Side-chain swaps in a minibinder against the Rieske iron-sulfur subunit

The target is the Rieske iron-sulfur subunit of the cytochrome bc1 complex from Actinomycetota.

Target sequence: MNRRGFLRTAAISAGAFVFGRTQSAIAAAPKKIVKLSKFPVGSAQKFVAANGAPAYLFRTKAGVFAYSAICTHQGCTVEYLKAGKKLVCPCHLGSFDPFKSGRVVSGEPERPLDKISVSIKSDWIVQP

Starting binder: ELLERFLREYEGEPMSRRNMRRVRRILRRVRGMSEEEALDYVAIIIRFMEANPSVSERRAERIVRRYVRRMQ

Computed backbone of the complex, before any changes:
Amino acid sequence: MNRRGFLRTAAISAGAFVFGRTQSAIAAAPKKIVKLSKFPVGSAQKFVAANGAPAYLFRTKAGVFAYSAICTHQGCTVEYLKAGKKLVCPCHLGSFDPFKSGRVVSGEPERPLDKISVSIKSDWIVQP
Amino acid sequence: ELLERFLREYEGEPMSRRNMRRVRRILRRVRGMSEEEALDYVAIIIRFMEANPSVSERRAERIVRRYVRRMQ
Repeated sequence: MNRRGFLRTAAISAGAFVFGRTQSAIAAAPKKIVKLSKFPVGSAQKFVAANGAPAYLFRTKAGVFAYSAICTHQGCTVEYLKAGKKLVCPCHLGSFDPFKSGRVVSGEPERPLDKISVSIKSDWIVQP
Repeated sequence: ELLERFLREYEGEPMSRRNMRRVRRILRRVRGMSEEEALDYVAIIIRFMEANPSVSERRAERIVRRYVRRMQ
């Protein structure tokens, strides 16, 4: 029984009734990363995520996707190696496969890289 | 030629004069790799040495070459 959930919902409904604030979604505009035309299929690019942390963006024929560049072992920033098609942590040479959901390939990391939600809006790849 | 390509692709973060000389030395020693493999190899060596300042250039080359070979 979740009485706390109902109370929060009721409070949110009251706050959402402010006319000028129905445009709140406009105030939280998506963060543009790169133009789609400048990021062809097969591209990889580092970017700064909305939380200020480093991230990597990828494009395949299936679409666009992104990961945190923060290594899940000790928090070093990973680098994309184009020839090997792997994200590699330079601190202890752990690696991740960005084309297999960021899963660990080798080394000391024990969980995948965190996914970052990205999408295509008009001409832009964005972080919503 | 390879150095010029490396500098174009490494653009975005400042590289010290020491690291520039180091890159030049490492690229002159690279053998048995494609150009793209060599660029990856040099980039990871530089970052590995920044993360591990007590490791010498030649030791970093051996460690990273072994690592890259195992990834093939």

All structures and outcomes here are predicted by computation, and none is measured.

Trial 1. What does Ile44Tyr do in the binder's third helix? Prediction: It scores below the starting design, which remains the parent, the best design so far. Ile44 rests against target Val88 and Pro90, whereas the tyrosine variant cannot be placed reliably. A large ring with a polar tip probably fits this nonpolar patch poorly.

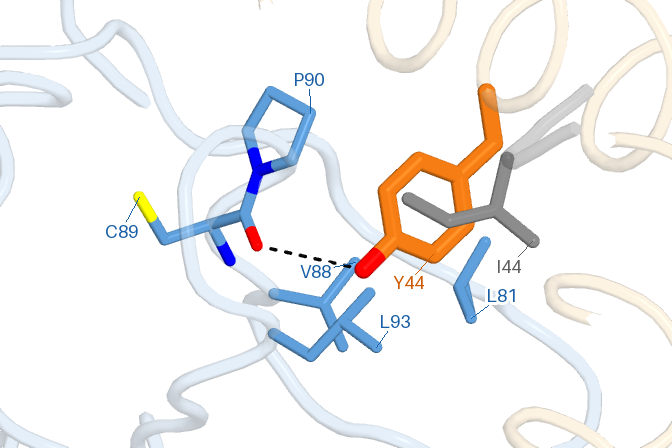
Ile44Tyr by target Val88, Pro90 and Leu93, with the old side chain gray, the new one orange and target residues blue. Dashes in these pictures mark polar contacts in a single prediction; the discussion ignores those that don't recur across predictions.

Trial 2. How do Glu37Ile, Phe48Leu and Tyr67His fare together? Prediction: The modelled interface deteriorates, and the parent stays. In the parent, Glu37 grazes target Ala83, Phe48 meets target Leu93, and Tyr67 lies against target Val88 and Leu93, hydrogen-bonding to the latter's backbone. The variant has no dependable pose, and no single swap can be blamed.

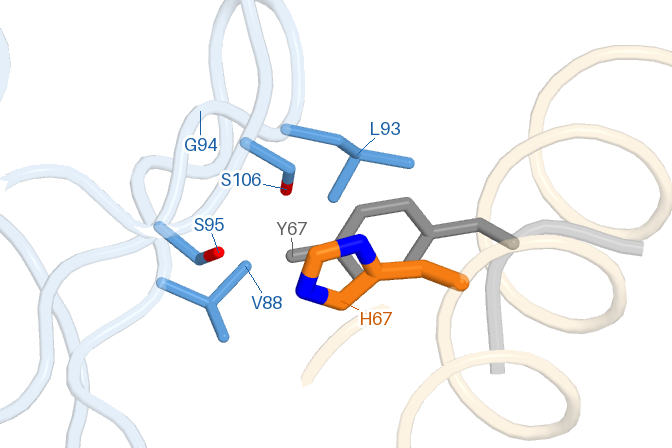
Tyr67His near target Val88, Leu93 and Ser95.

Trial 3. What follows from Phe48Tyr in the third helix? Prediction: The score is level, and the swap is not kept. Either ring contacts target Leu93, so the added hydroxyl seems to matter little.

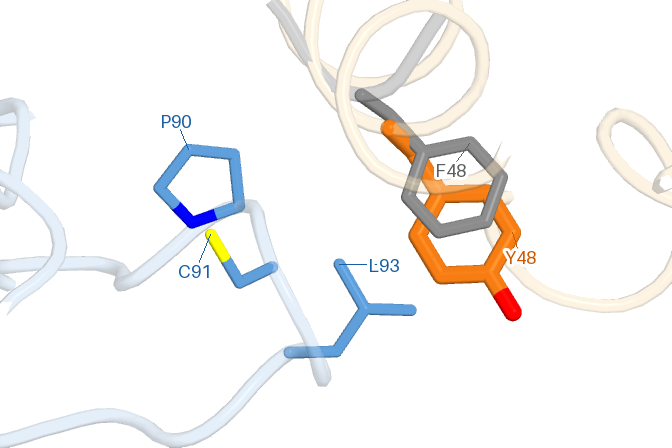
Phe48Tyr beside target Pro90, Cys91 and Leu93.

Trial 4. What is the effect of Ile44Leu? Prediction: It is positive, and this variant becomes the parent. Leucine keeps the contacts with target Val88 and Pro90 and also reaches Leu93. Since the two side chains are equal in size, branching farther from the backbone may be what suits this patch.

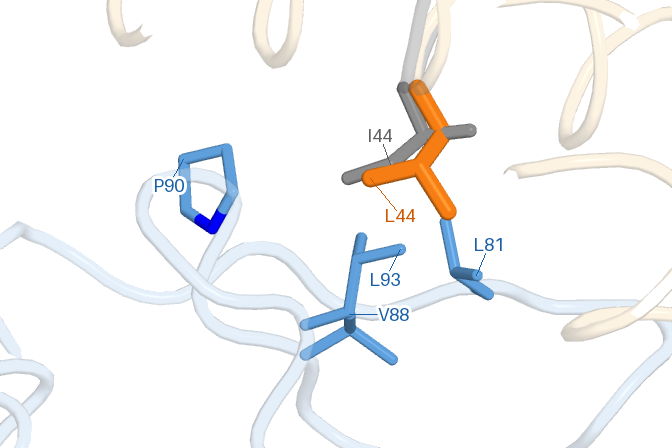
Ile44Leu among target Leu81, Val88, Pro90 and Leu93.

Trial 5. What comes of combining Glu11Asp, Asp40Ile and Asn52Arg? Prediction: The variant scores far below the parent and is dropped. Binder Glu11 only brushes target Lys46, but Asp40 hydrogen-bonds to the target backbone at Lys82 and Ala83, as Asn52 does at Cys91. Disrupting these bonds could contribute, though the variant yields no trustworthy pose and the swaps cannot be separated.

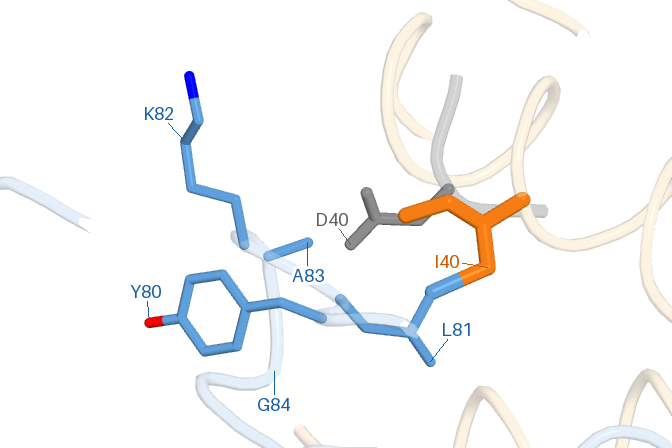
Asp40Ile near target Leu81, Lys82 and Ala83.

Trial 6. How does Asp40Leu, in the third helix, compare? Prediction: The effect is neutral, so Asp40 stays. Leucine gives up the backbone bonds to target Lys82 and Ala83, keeps Leu81 and adds Glu79. Other contacts rearrange, including a new bond from binder Tyr67 to the backbone of target Gly94, and may offset the loss.

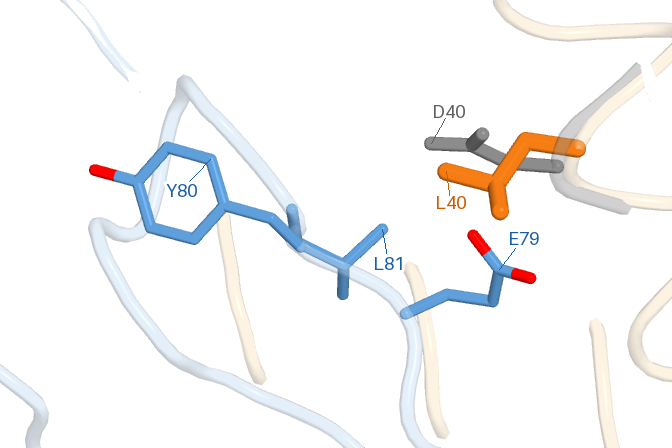
Asp40Leu by target Glu79, Tyr80 and Leu81, with the old binder laid onto the new pose.

Trial 7. What happens with Glu9Arg, Leu44Arg and Asn52Glu? Prediction: The modelled interface deteriorates sharply, and the parent stands. Binder Glu9 has no lasting target contact, while Leu44 covers target Val88, Pro90 and Leu93, and Asn52 bonds to target Cys91. No reliable arrangement emerges afterward. Putting a charge on the nonpolar patch is a plausible cause, though it is not tested alone.

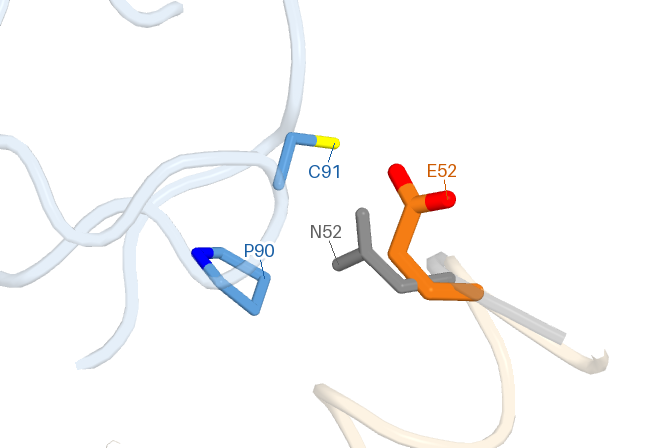
Asn52Glu by target Pro90 and Cys91, with the variant laid onto the earlier pose.

Trial 8. Does Arg65Glu, in the fourth helix, change the score? Prediction: It stays about the same, and Arg65 is retained. Neither side chain steadily touches the target, which may explain why reversing the charge is tolerated.

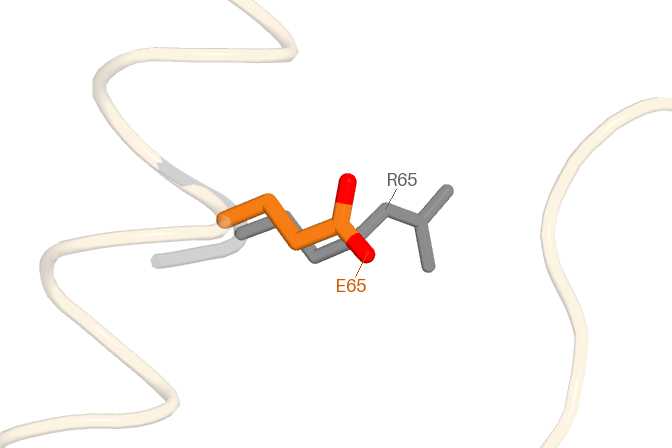
Arg65Glu, with no target residue close enough to draw.

Trial 9. Where do Glu37Leu, Phe48Ile and Tyr67Gln leave the design? Prediction: It scores below the parent, which is kept. The original side chains contact target Ala83, Val88 and Leu93, with binder Tyr67 also hydrogen-bonding to target Leu93 and Ser95. The variant's placement is uncertain, so contacts cannot show which swap matters.

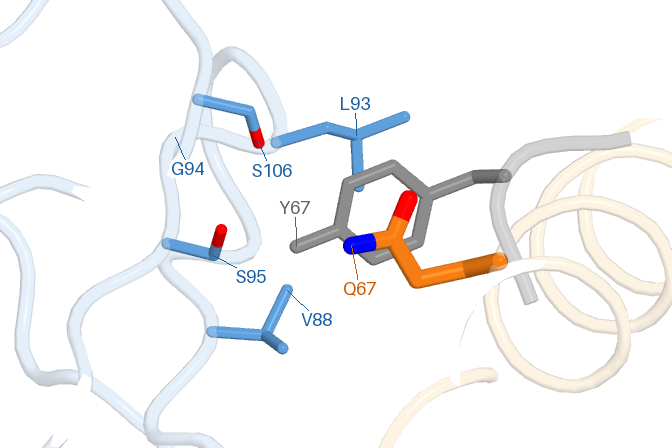
Tyr67Gln near target Val88, Leu93 and Ser95.

Trial 10. What about Glu1Ser, at the binder's amino terminus? Prediction: The modelled interface improves, giving a new parent. Neither residue has a steady target contact, yet binder Asp40 gains packing against target Ala83 and a bond to the backbone of Gly84. The effect appears indirect, and the contacts do not reveal how it arises.

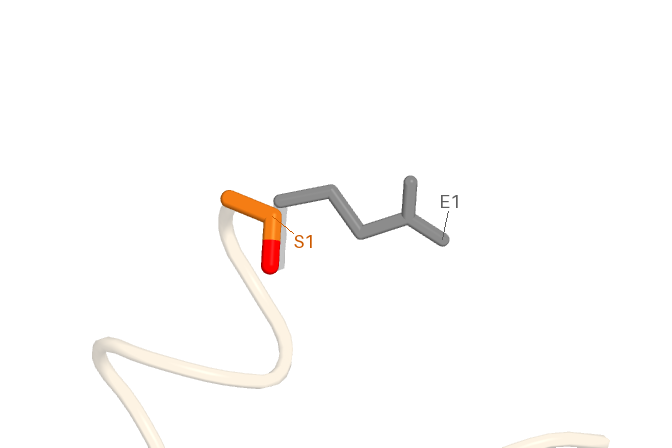
Glu1Ser, with no target residue within drawing range.

Trial 11. How does the design respond to Asp40Ser? Prediction: The effect is negative, and aspartate stays. Asp40 lies along target Leu81 to Ala83 and bonds to the backbone of Lys82, Ala83 and Gly84, whereas serine merely grazes Leu81. It seems too short to keep those bonds or to offer substitute packing, as leucine does.

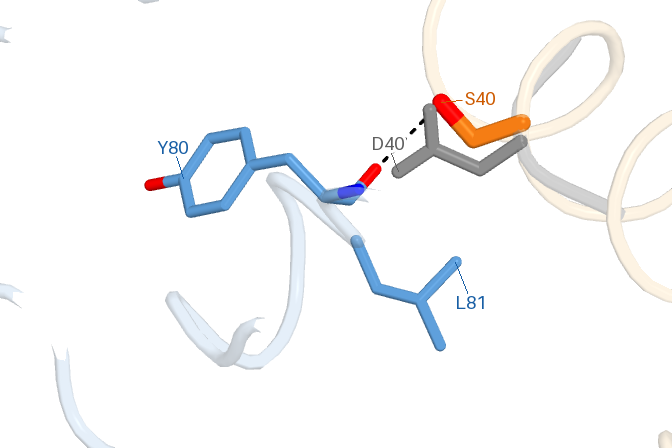
Asp40Ser by target Tyr80 and Leu81, with the old binder laid onto the new pose.

Trial 12. What does Tyr67Phe do in the fourth helix? Prediction: It scores above the parent and is carried forward. The ring still sits against target Val88 and Leu93, but the hydrogen bonds to Leu93 and Ser95 disappear. Those bonds may not repay the cost of taking the hydroxyl out of water.

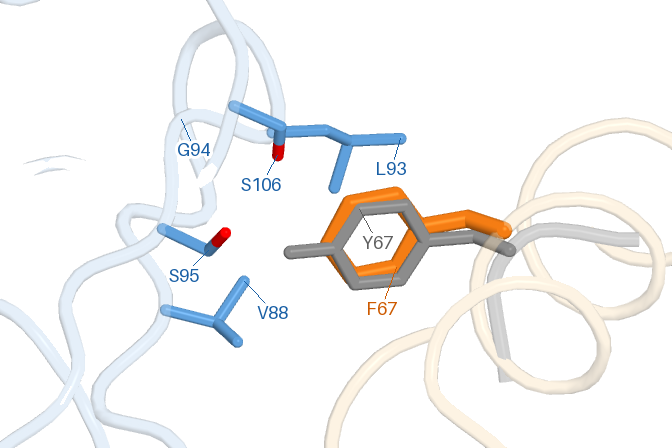
Tyr67Phe beside target Val88, Leu93 and Ser95.

Trial 13. What results from Asp40Trp? Prediction: The effect is strongly negative, and the parent is unchanged. Tryptophan touches target Leu81 and Ala83 but forfeits the backbone bonds from Lys82 to Gly84. In this setting, its packing apparently cannot replace them.

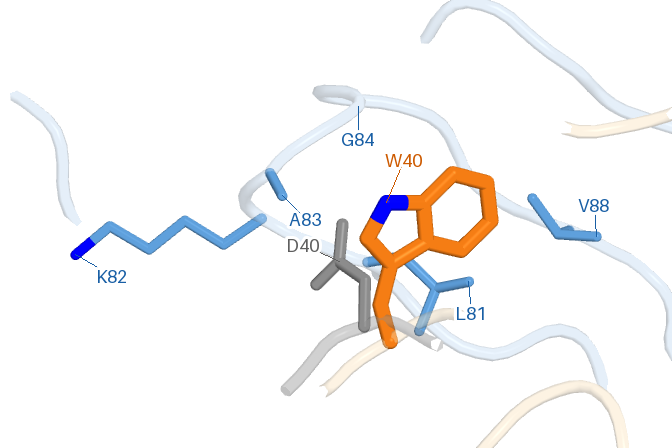
Asp40Trp near target Leu81, Lys82, Ala83 and Gly84.

Trial 14. How do Phe48Tyr, Ala51Lys and Pro53Arg compare as a set? Prediction: They score level with the parent and are not kept. Binder position 48 still meets target Leu93, Lys51 adds target Pro90 to alanine's contact with Cys91, and position 53 remains without a steady partner. Such modest changes fit the neutral result.

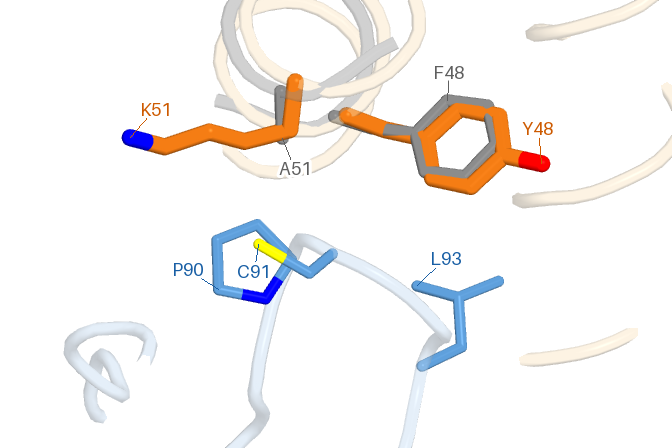
Phe48Tyr and Ala51Lys beside target Pro90, Cys91 and Leu93.

Trial 15. What happens with Asp40Trp, Phe48Leu and Phe67Leu together? Prediction: The modelled interface improves, and all three pass into the parent. The binder shifts, and Trp40 trades aspartate's backbone bonds for packing against target Tyr56, Tyr80 and Lys82. Position 48 moves from target Leu93 to Pro90, while Leu67 only skims target Leu81, Val88 and Leu93. Binder Glu36 gains a salt bridge to target Lys82, although Leu44 loses target Pro90 and Leu93. Since Asp40Trp alone scores far below the same parent, the smaller leucines may permit a pose that accommodates tryptophan, but neither is tested separately.

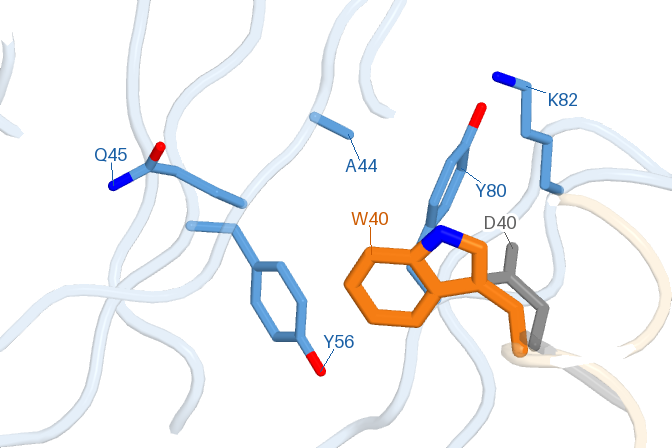
Asp40Trp by target Tyr56, Tyr80 and Lys82, with the old binder laid onto the new pose.

Trial 16. What is the effect of Ala51Ile, at the end of the third helix? Prediction: The variant scores far below the parent and is set aside. Alanine sits against target Pro90 and Cys91, while isoleucine leaves no credible pose. Flexible lysine is tolerated in trial 14, so the difficulty may be branching near the backbone, or less room after the shift.

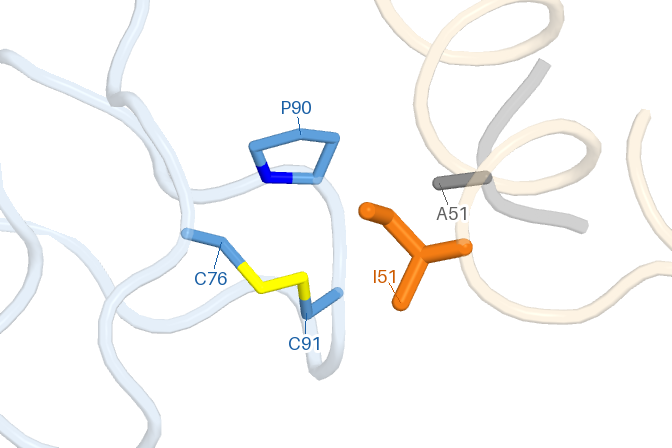
Ala51Ile near target Cys76, Pro90 and Cys91.

Trial 17. How does Trp40Gln fare? Prediction: The modelled interface deteriorates greatly, so tryptophan stays. Glutamine touches target Tyr80 and Leu81 and bonds to the backbone of Lys82, but loses Tyr56. Binder Glu37, Tyr41 and Ala51 also lose contacts, despite gains elsewhere. The broad ring probably helps hold the shifted pose.

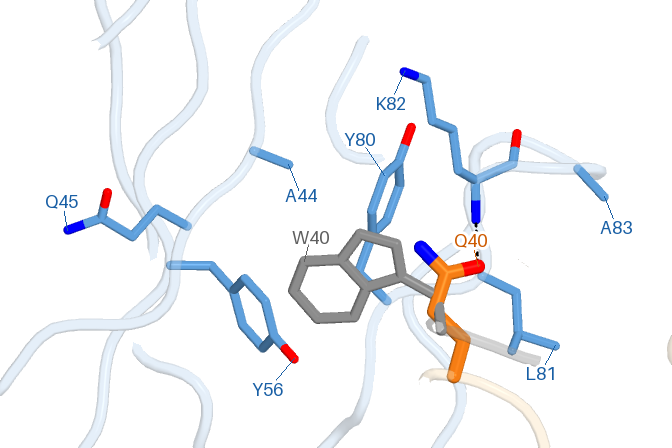
Trp40Gln among target Tyr56, Tyr80, Leu81 and Lys82.

The best design overall comes from trial 15 and scores far above the start in these predictions. It carries Glu1Ser, Asp40Trp, Ile44Leu, Phe48Leu and Tyr67Leu.

Final binder: SLLERFLREYEGEPMSRRNMRRVRRILRRVRGMSEEEALWYVALIIRLMEANPSVSERRAERIVRRLVRRMQ

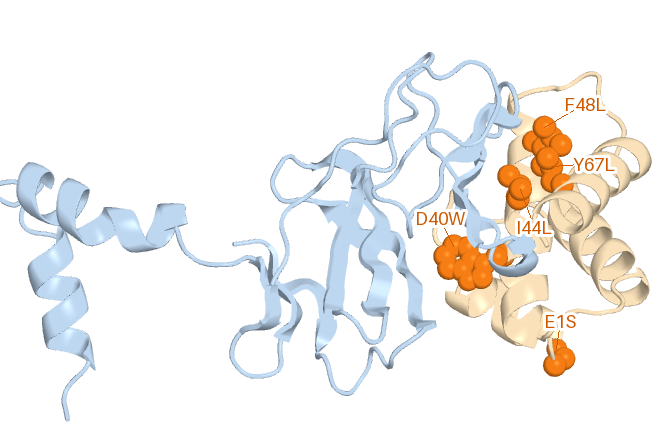
The final complex, with the target pale blue, the binder pale orange and side chains that differ from the start as orange spheres.

What does this target want from a binder? The predictions favor a largely nonpolar interface carried by the third helix. Binder Leu44 lies against target Glu79, Leu81 and Val88, Leu48 against target Pro90, and small Ala51 against target Pro90 and Cys91. Salt bridges join binder Glu36 to target Lys82 and binder Arg47 to target Glu79. From the fourth helix, Ile63, Val64 and Val68 add packing around target Leu93 and Leu81.

The preference at binder position 40 depends on the pose. In the earlier one, backbone-bonding aspartate and nonpolar leucine score alike, while tryptophan against target Tyr56 and Tyr80 is favored only alongside leucines at 48 and 67. Position 67 does well without a hydroxyl. The predictions disfavor serine at 40 in the earlier pose, glutamine there in the later one, tyrosine at 44 and isoleucine at 51. Less certainly, they also argue against introducing charges at 44 and 52.